# Designing a minibinder against an LprI-like protein

The target is a lysozyme inhibitor LprI-like N-terminal domain-containing protein from Moraxellaceae.

Target sequence: MKKLLLGLGLAAVCLTAHADNCDHTRNSLDAIHCSNIIYQKADKELNTVYKQLTKKLSVANKKTLRSGQLRWIKQRDQACTMNSVDMGEVIDSACLLDQTTSRTNWLNDRLRECTTVGCMASKLDD

Starting binder sequence: QSRRSLESIILHIITKAKARGKSEEFIFKHVRKLAPRFGMSEEEVVAIAKELLRQYLESQAAQ

A model of the two together, with the target as the first chain:
């Protein structure tokens, strides 16, 4: 699986061997760990939808989508990351999940267009 | 912007500080800086951090 789209998200969050039971969390710590697991899945879905959409596009439109996606990754990382001289990079994984889900929905809308009414090249510019 | 965002940031601060052998005072110093960003008092944010730290330490002791 390509990880081009996942930038900073995976490296910063310490994943633990917690839970196999994210249907019912009992405290804030478990809820945050489950959000990290859910983010990992959301990231894989993002990459899957991106690949599916790319396969529907002309060479020129692939280039447009790729440029927009790289810009979006940078914007997501900037929005969801705080930097401290003393602490270094601190990551808001809930922000990562929200941003990634929103982008995946946008990509799915573009893909649905390509499979129904035809790809709308003008919409690929972010 | 949400309570979950605040808690995610605090947990990451706790995890990094503990990995580096930093004190609880170091944790709370950095956590207080979050208060204006979330429209909360420093006392409110530190209270959340204390509970998350308690849960974190319990999880580490159970391993």
């Amino acid at each position: 699986m390509k990880k081009l789209l996942l930038g900073l998200g995976l490296a910063a969050v310490c994943l633990t061997a917690h839970a196999d039971n994210c249907d019912h969390t009992r405290n804030s710590l478990d809820a945050i760990h489950c959000s990290n697991i859910i983010y990992q899945k959301a990231d894989k879905e993002l990459n899957t939808v991106y690949k599916q959409l790319t396969k529907k596009l002309s060479v020129a439109n692939k280039k447009t989508l790729r440029s927009g996606q790289l810009r979006w990754i940078k914007q997501r990382d900037q929005a969801c990351t705080m930097n401290s001289v003393d602490m270094g990079e601190v990551i808001d994984s809930a922000c990562l999940l929200d941003q990634t889900t929103s982008r995946t929905n946008w990509l799915n809308d573009r893909l649905r267009e390509c499979t129904t009414v035809g790809c709308m090249a003008s919409k690929l510019d972010d | 912007q949400s309570r979950r965002s605040l808690e995610s940031i605090i947990l990451h601060i706790i995890t990094k500080a503990k990995a580096r052998g930093k004190s609880e005072e170091f944790i709370f110093k950095h956590v207080r800086k979050l208060a204006p960003r979330f429209g909360m008092s420093e006392e409110e944010v530190v209270a959340i951090a204390k509970e998350l730290l308690r849960q974190y330490l319990e999880s580490q002791a159970a391993q």

All structures and binding outcomes here are computed predictions, not experimental measurements.

## 1. S8→T, A17→L, Y56→I

In the starting binder, S8 hydrogen-bonds to target S93, while A17 and Y56 only graze target M87 and L29, respectively. Introduced together, these changes are a predicted setback for binding.

L17 and I56 now pack against those residues, but T8 rests on target D92 and S93 without the hydrogen bond. Binder K29 also loses its salt bridge to target D86. The added packing may not repay these polar losses, and the starting design remains the running best.

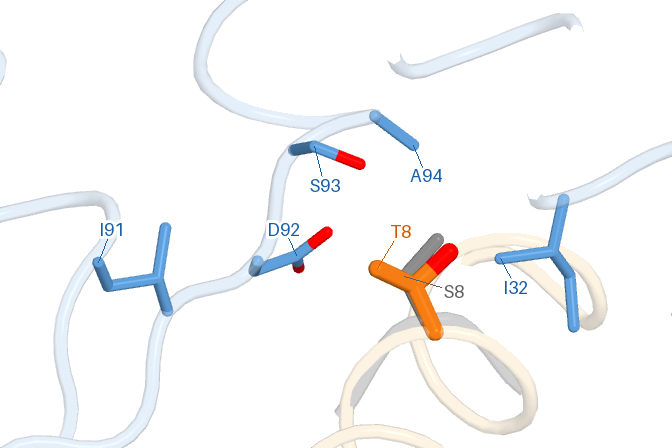
S8→T, with the old side chain gray, the new one orange, and target I32 and I91 to A94 blue. Here and below, any dashes link polar atoms that lie close in one sampled model; a bond that most other predictions lack is treated as absent in the text.

## 2. S5→H, K16→R, L52→M

Binder S5 hydrogen-bonds to target D92, K16 bonds to the backbone of target M87 and E89, and L52 lies against target S28 and I32. It would seem that these changes leave predicted affinity lower.

H5 finds a hydrogen bond to target D98 and R16 keeps lysine's contacts, but M52 scarcely reaches target I32. Losing leucine's branched packing surface may contribute. The mutant is set aside.

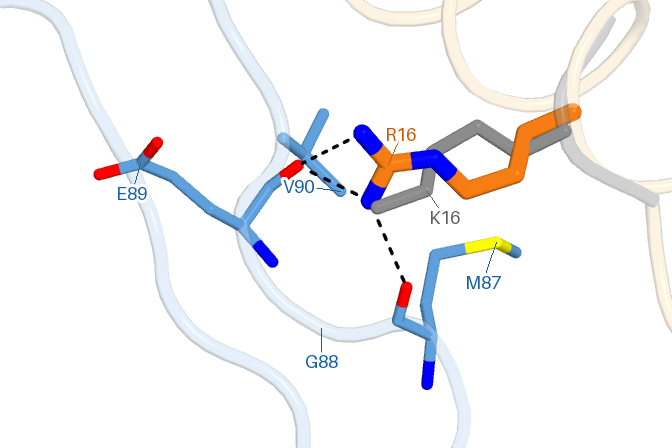
K16→R beside target M87, G88, E89 and V90.

## 3. L11→W, A17→I, R20→H, R37→I

On binder helix 1, L11 contacts target L29 and I32, A17 brushes target M87, and R20 bonds to the backbone of target D86. R37, on helix 2, leans on target M82. Carrying these changes, the binder is predicted to be far weaker than the running best.

No reliable bound arrangement emerges, so contacts cannot explain the result. Tryptophan may be too bulky here, but any of the changes could be responsible.

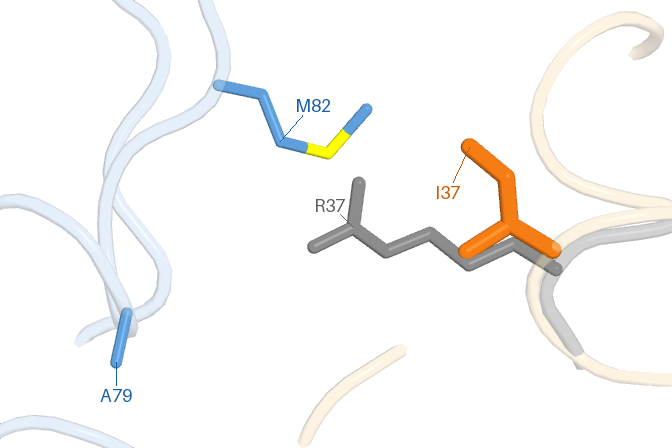
R37→I near target A79 and M82, with the mutant laid onto the earlier design's pose.

## 4. R4→F, E7→V, T15→W

Binder R4 rests on target A94, E7 hydrogen-bonds to target S28 and touches I32, and T15 has no lasting partner. With these changes applied, modelled binding is reduced.

F4 and V7 both meet target I32, and W15 reaches target V13. However, the bond to target S28 disappears and binder L52 loses its packing. The new hydrophobic contacts may simply displace useful ones, and none is kept.

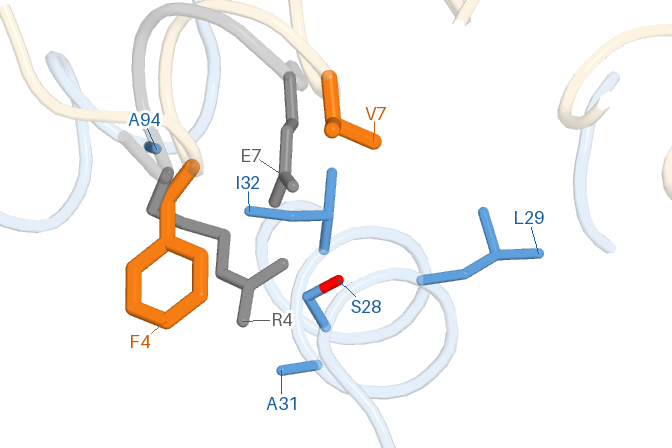
R4→F and E7→V near target S28, L29, I32 and A94.

## 5. L11→F, H12→D, H30→Q

Binder L11 sits on target L29 and I32. H12 lies along target V90 and I91, bonding to the latter's backbone, and H30 touches target D86 and M87. This mutant is a keeper, predicted to bind far better, and becomes the running best.

F11 and D12 retain their predecessors' partners. Q30 adds hydrogen bonds to target S84 and D86, and binder K33 gains a salt bridge to that aspartate. Plausibly, phenylalanine covers the hydrophobic helix surface more fully while glutamine's amide suits the polar loop, though the credit cannot be divided.

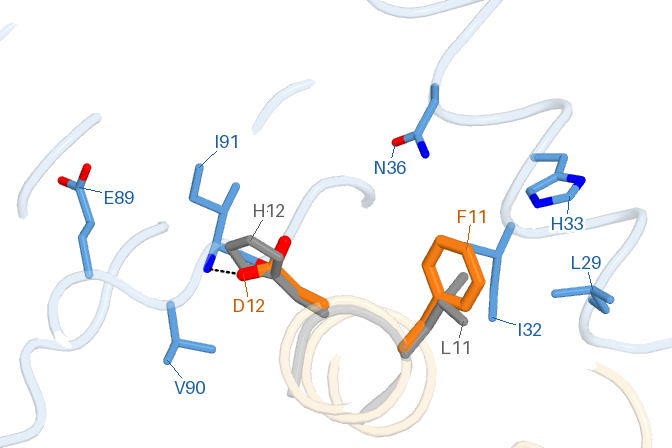
H12→D and L11→F among target L29, I32, H33, V90 and I91.

## 6. S41→T

S41 lies in a binder loop and makes no persistent contact with the target. Introduced into this binder, S41→T is a neutral change for predicted binding.

T41 finds no partner either, so its extra methyl group probably has nothing to act on. The running best keeps serine.

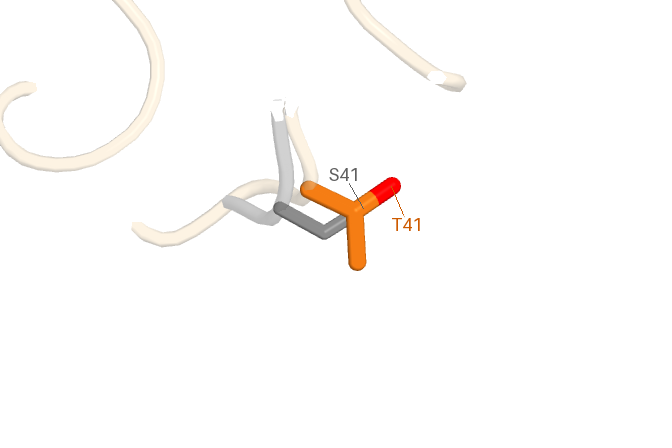
S41→T, with no target residue near enough to draw.

## 7. K16→H

In the running best, K16 hydrogen-bonds to the backbone of target E89, in a strand. It would seem that K16→H leaves computed affinity much lower.

The mutant cannot be placed on the target with confidence. Because this change stands alone, the loss belongs to position 16. Histidine is shorter than lysine and mostly uncharged, so it probably substitutes poorly at the backbone carbonyl.

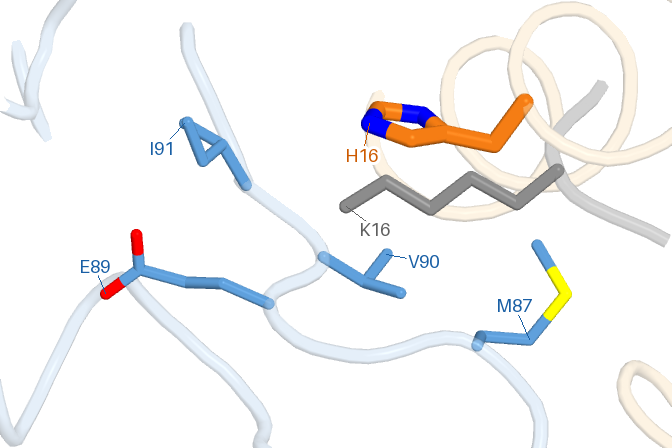
K16→H beside target M87, E89, V90 and I91.

## 8. R4→A, F11→L, D12→H

Binder R4 touches target A94, F11 covers target L29 and I32, and D12 engages target V90 and I91. Carrying these changes, two of which restore starting residues, the binder is expected to be weaker than the running best.

A4 hardly reaches target A94, while L11 and H12 keep the same partners. Binder S8 and K16 even regain hydrogen bonds, so the contacts explain little. Since Q30 is still present, the result hints that F11, D12 or both contribute to the earlier gain.

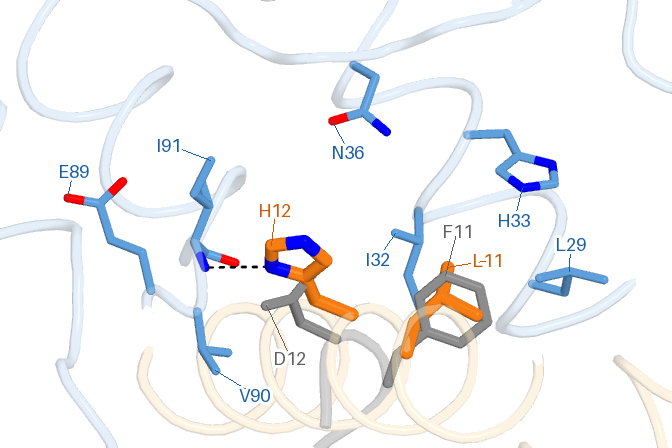
D12→H and F11→L among target L29, I32, V90 and I91.

## 9. S5→R, S8→D, D12→A, F26→S

Binder S5 bonds to target D92, and S8 sits lightly against target I32 and I91 to A94. D12 bonds to the backbone of target I91, and F26 covers target D86 and M87. With these changes applied, predicted binding is sharply reduced.

There is no dependable complex to inspect. Aspartate at position 8 could be repelled by target D92, and shrinking positions 12 and 26 could remove support, but both ideas are conjecture.

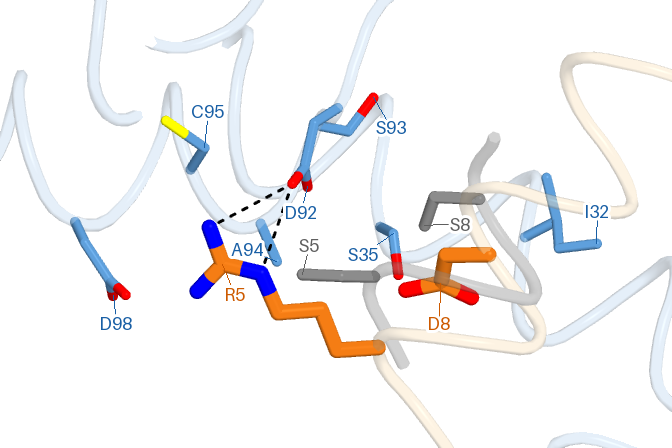
S8→D and S5→R near target I32, D92, S93, A94 and D98.

## 10. F11→L, R20→E, R37→H, S59→N

Binder F11 contacts target L29 and I32, and R20 now bonds to the backbone of target M87. R37 rests on target M82, and S59 skims target L29. This mutant is one to drop, with far worse predicted binding.

L11 and H37 keep their partners and N59 settles against target L29, but E20 loses contact. Glutamate cannot donate arginine's hydrogen bond, and that loss probably compounds the removal of the ring at position 11.

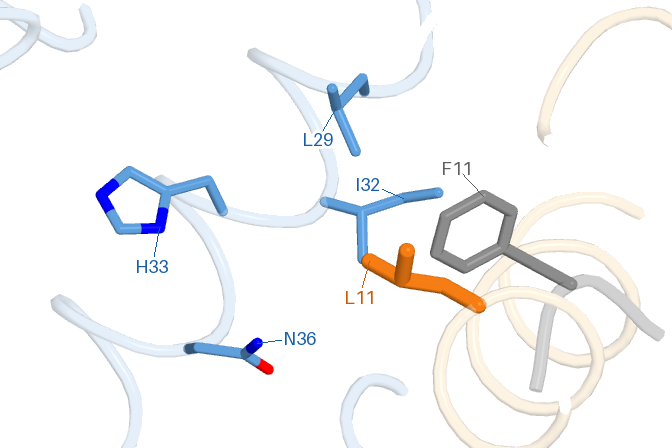
F11→L against target L29, I32, H33 and N36.

## 11. Q1→M, F11→L, R20→N, F26→K

Binder Q1 grazes target D92, and F11 sits on target L29 and I32. R20 bonds to the backbone of target M87, while F26 lies over target D86 and M87. Introduced into this binder, these changes are a large predicted setback.

L11 keeps its partners, but M1 and N20 have none. K26 forms a salt bridge with target D86 as binder Q30 and K33 lose their bonds to it. The new lysine may compete for an aspartate that is already well served.

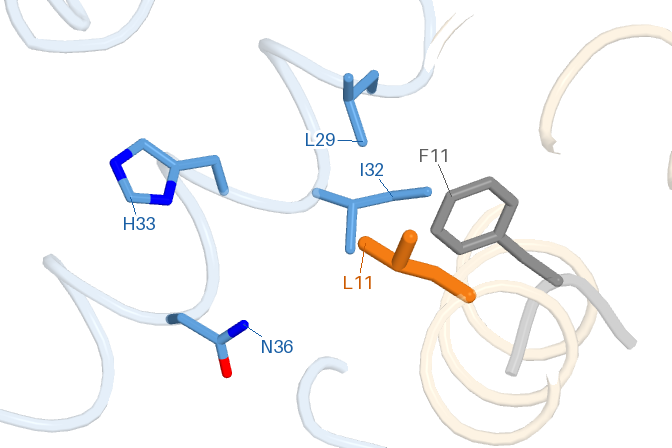
F11→L with target L29, I32, H33 and N36.

## 12. Q55→L

Q55, on binder helix 3, contacts target N27 and L29 and hydrogen-bonds to the latter's backbone. It would seem that Q55→L leaves predicted affinity higher, making this mutant the running best.

L55 keeps both packing partners but gives up the hydrogen bond, and binder E7 loses its bond to target S28. Burying leucine against target L29 probably outweighs these losses. Polar groups must shed water to pair up, so an interface hydrogen bond can be worth little.

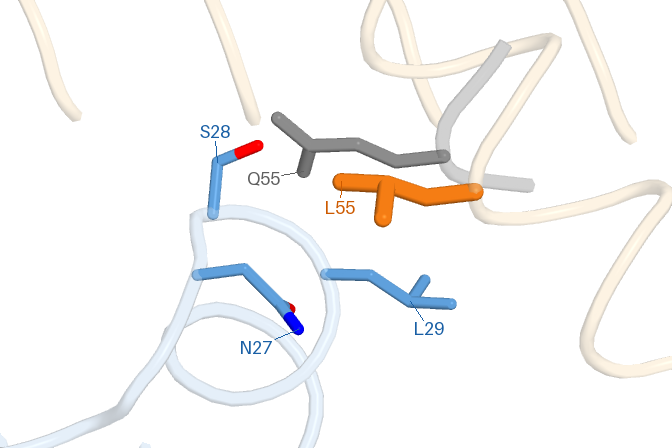
Q55→L beside target N27, S28 and L29.

## 13. K16→H

With L55 in place, binder K16 still bonds to the backbone of target E89. Carrying K16→H, the binder is predicted to be much weaker than the running best.

This time the contacts can be read. H16 lies against target M87 without the backbone bond, and binder R20 loses its own bond to that methionine. This supports the idea that histidine lacks the necessary reach.

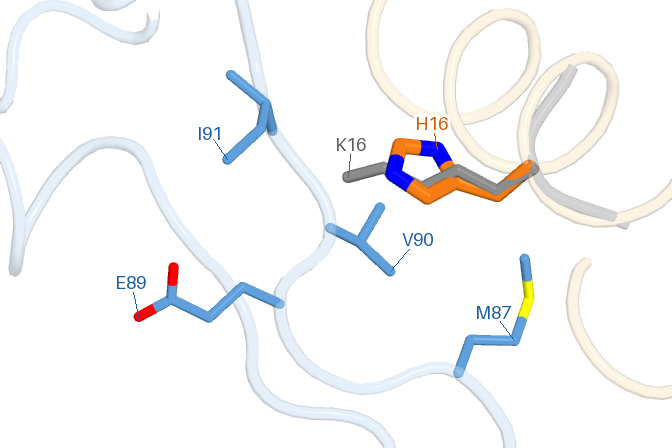
K16→H near target M87, E89, V90 and I91.

## 14. E7→F, F11→S, L55→R

Binder E7 lightly touches target S28 and I32, F11 covers target L29 and I32, and L55 meets target N27 and L29. With these changes applied, computed binding is greatly reduced.

F7 reaches target I32 and R55 stays on target L29, but S11 makes no lasting contact and binder L52 loses its packing. Polar residues at 11 and 55 likely break up the hydrophobic cluster, and a ring at position 7 does not rescue it.

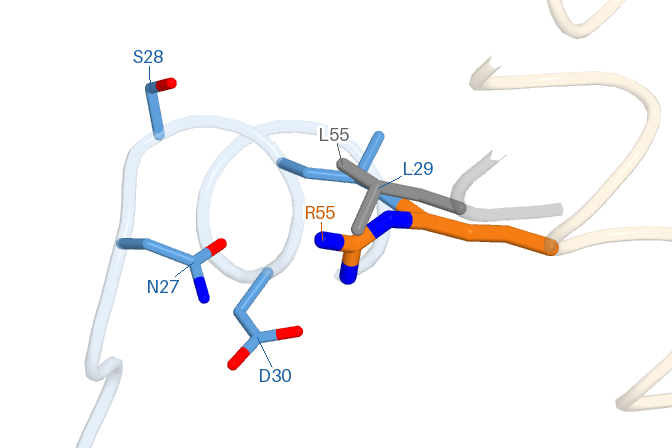
L55→R beside target N27, S28, L29 and D30.

## 15. S8→N, F11→Q, D12→H, F26→Y

Binder S8 brushes the target around S93, and F11 covers target L29 and I32. D12 engages target V90 and I91, and F26 rests on target D86 and M87. This mutant is dropped, as it is predicted to bind far worse.

Its position on the target is too uncertain to give contacts. Polar glutamine facing a hydrophobic patch is a reasonable suspect, as is crowding by N8, but neither is isolated.

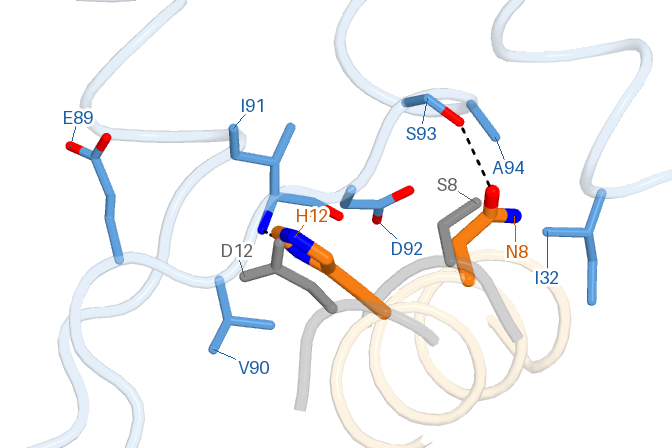
S8→N and D12→H near target I32 and E89 to A94.

## 16. K16→D

Binder K16 donates a hydrogen bond to the backbone of target E89. Introduced into this binder, K16→D is a severe setback for predicted binding.

No trustworthy bound structure results. Aspartate is short and negatively charged, so it presumably cannot replace lysine as a donor, and it may be repelled by this acidic stretch of the target.

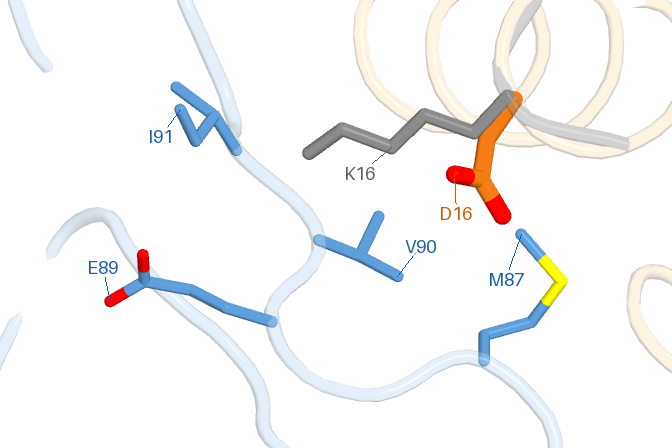
K16→D near target M87, E89, V90 and I91, with the mutant laid onto the earlier design's pose.

## 17. K16→R

The same binder lysine, bonded to the backbone of target E89, now becomes arginine with no accompanying changes. It would seem that K16→R leaves modelled affinity far lower.

R16 bonds to the backbones of target M87 and E89, but binder R20 loses its bond to that methionine. The broad guanidinium group may displace its neighbor, although this exchange hardly explains so large a loss. Positive charge alone appears insufficient, and lysine stays.

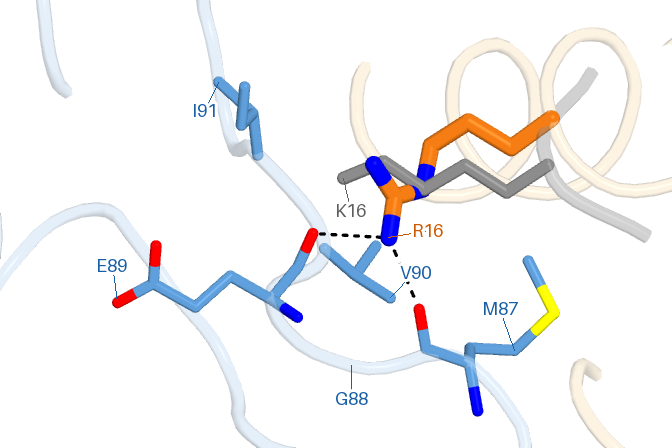
K16→R beside target M87 to I91.

## 18. R4→A, K18→V, A49→G, S59→E

Binder R4 now only grazes target A94, and S59 just reaches target L29. K18 and A49 have no stable target contacts. Carrying these changes, the binder is expected to be stronger than the running best, and all are kept.

E59 lies against target L29 and H33 and hydrogen-bonds to the histidine. A4 remains marginal, while V18 and G49 find no partners. Extending helix 3's contact surface through E59 is the most visible explanation, but no mutant tests it alone.

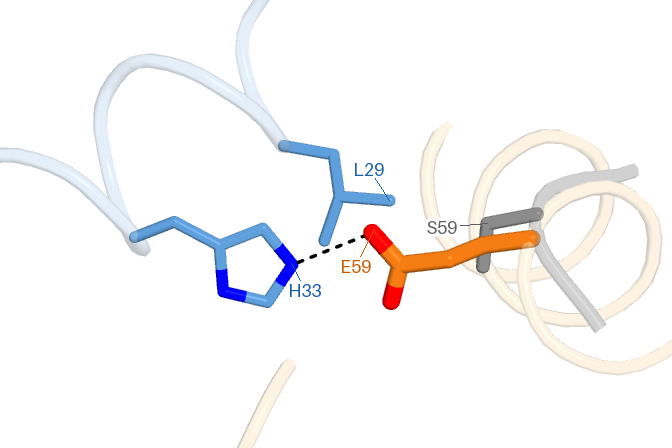
S59→E beside target L29 and H33.

## The overall best design

Mutant 18 is the overall best, predicted to bind far better than the start and with a confidently modelled interface. It carries R4→A, L11→F, H12→D, K18→V, H30→Q, A49→G, Q55→L and S59→E.

Final binder sequence: QSRASLESIIFDIITKAVARGKSEEFIFKQVRKLAPRFGMSEEEVVAIGKELLRLYLEEQAAQ

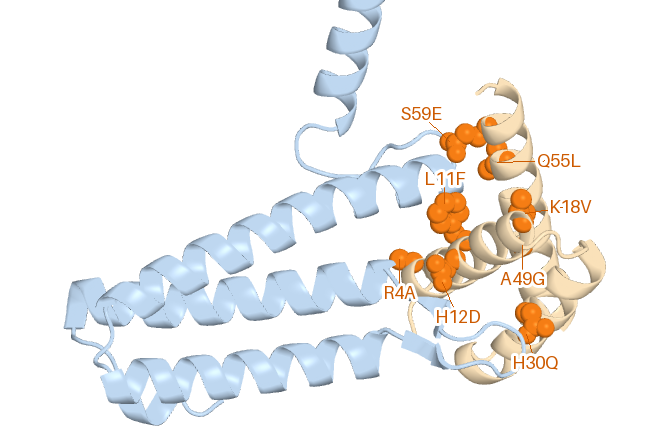
The final complex, with the target pale blue, the binder pale orange, and side chains that differ from the start as orange spheres.

## What this target wants from a binder

Over target L29 and I32, the predictions favor hydrophobic side chains: binder F11, L52 and L55, with E59 at the edge bonding to target H33. Among these, only L55 is supported by a single change.

Along target E89 to A94, they favor hydrogen bonds from binder S5, S8, D12 and K16, with I9 and I13 packing alongside. Lysine at 16 is the clearest preference, since histidine, aspartate and arginine each sharply lower predicted binding.

Around target D86 and M87, the favored design combines an aromatic F26 with the donors R20 and Q30 and a salt bridge from K33. Binder L34 and R37 cover target M82.

The predictions argue against replacing K16. More tentatively, because the changes come in groups, they disfavor polar residues or tryptophan at 11, larger residues at 5 and 8, arginine at 55, and giving up R20 or F26. They also caution against new contacts that displace existing ones.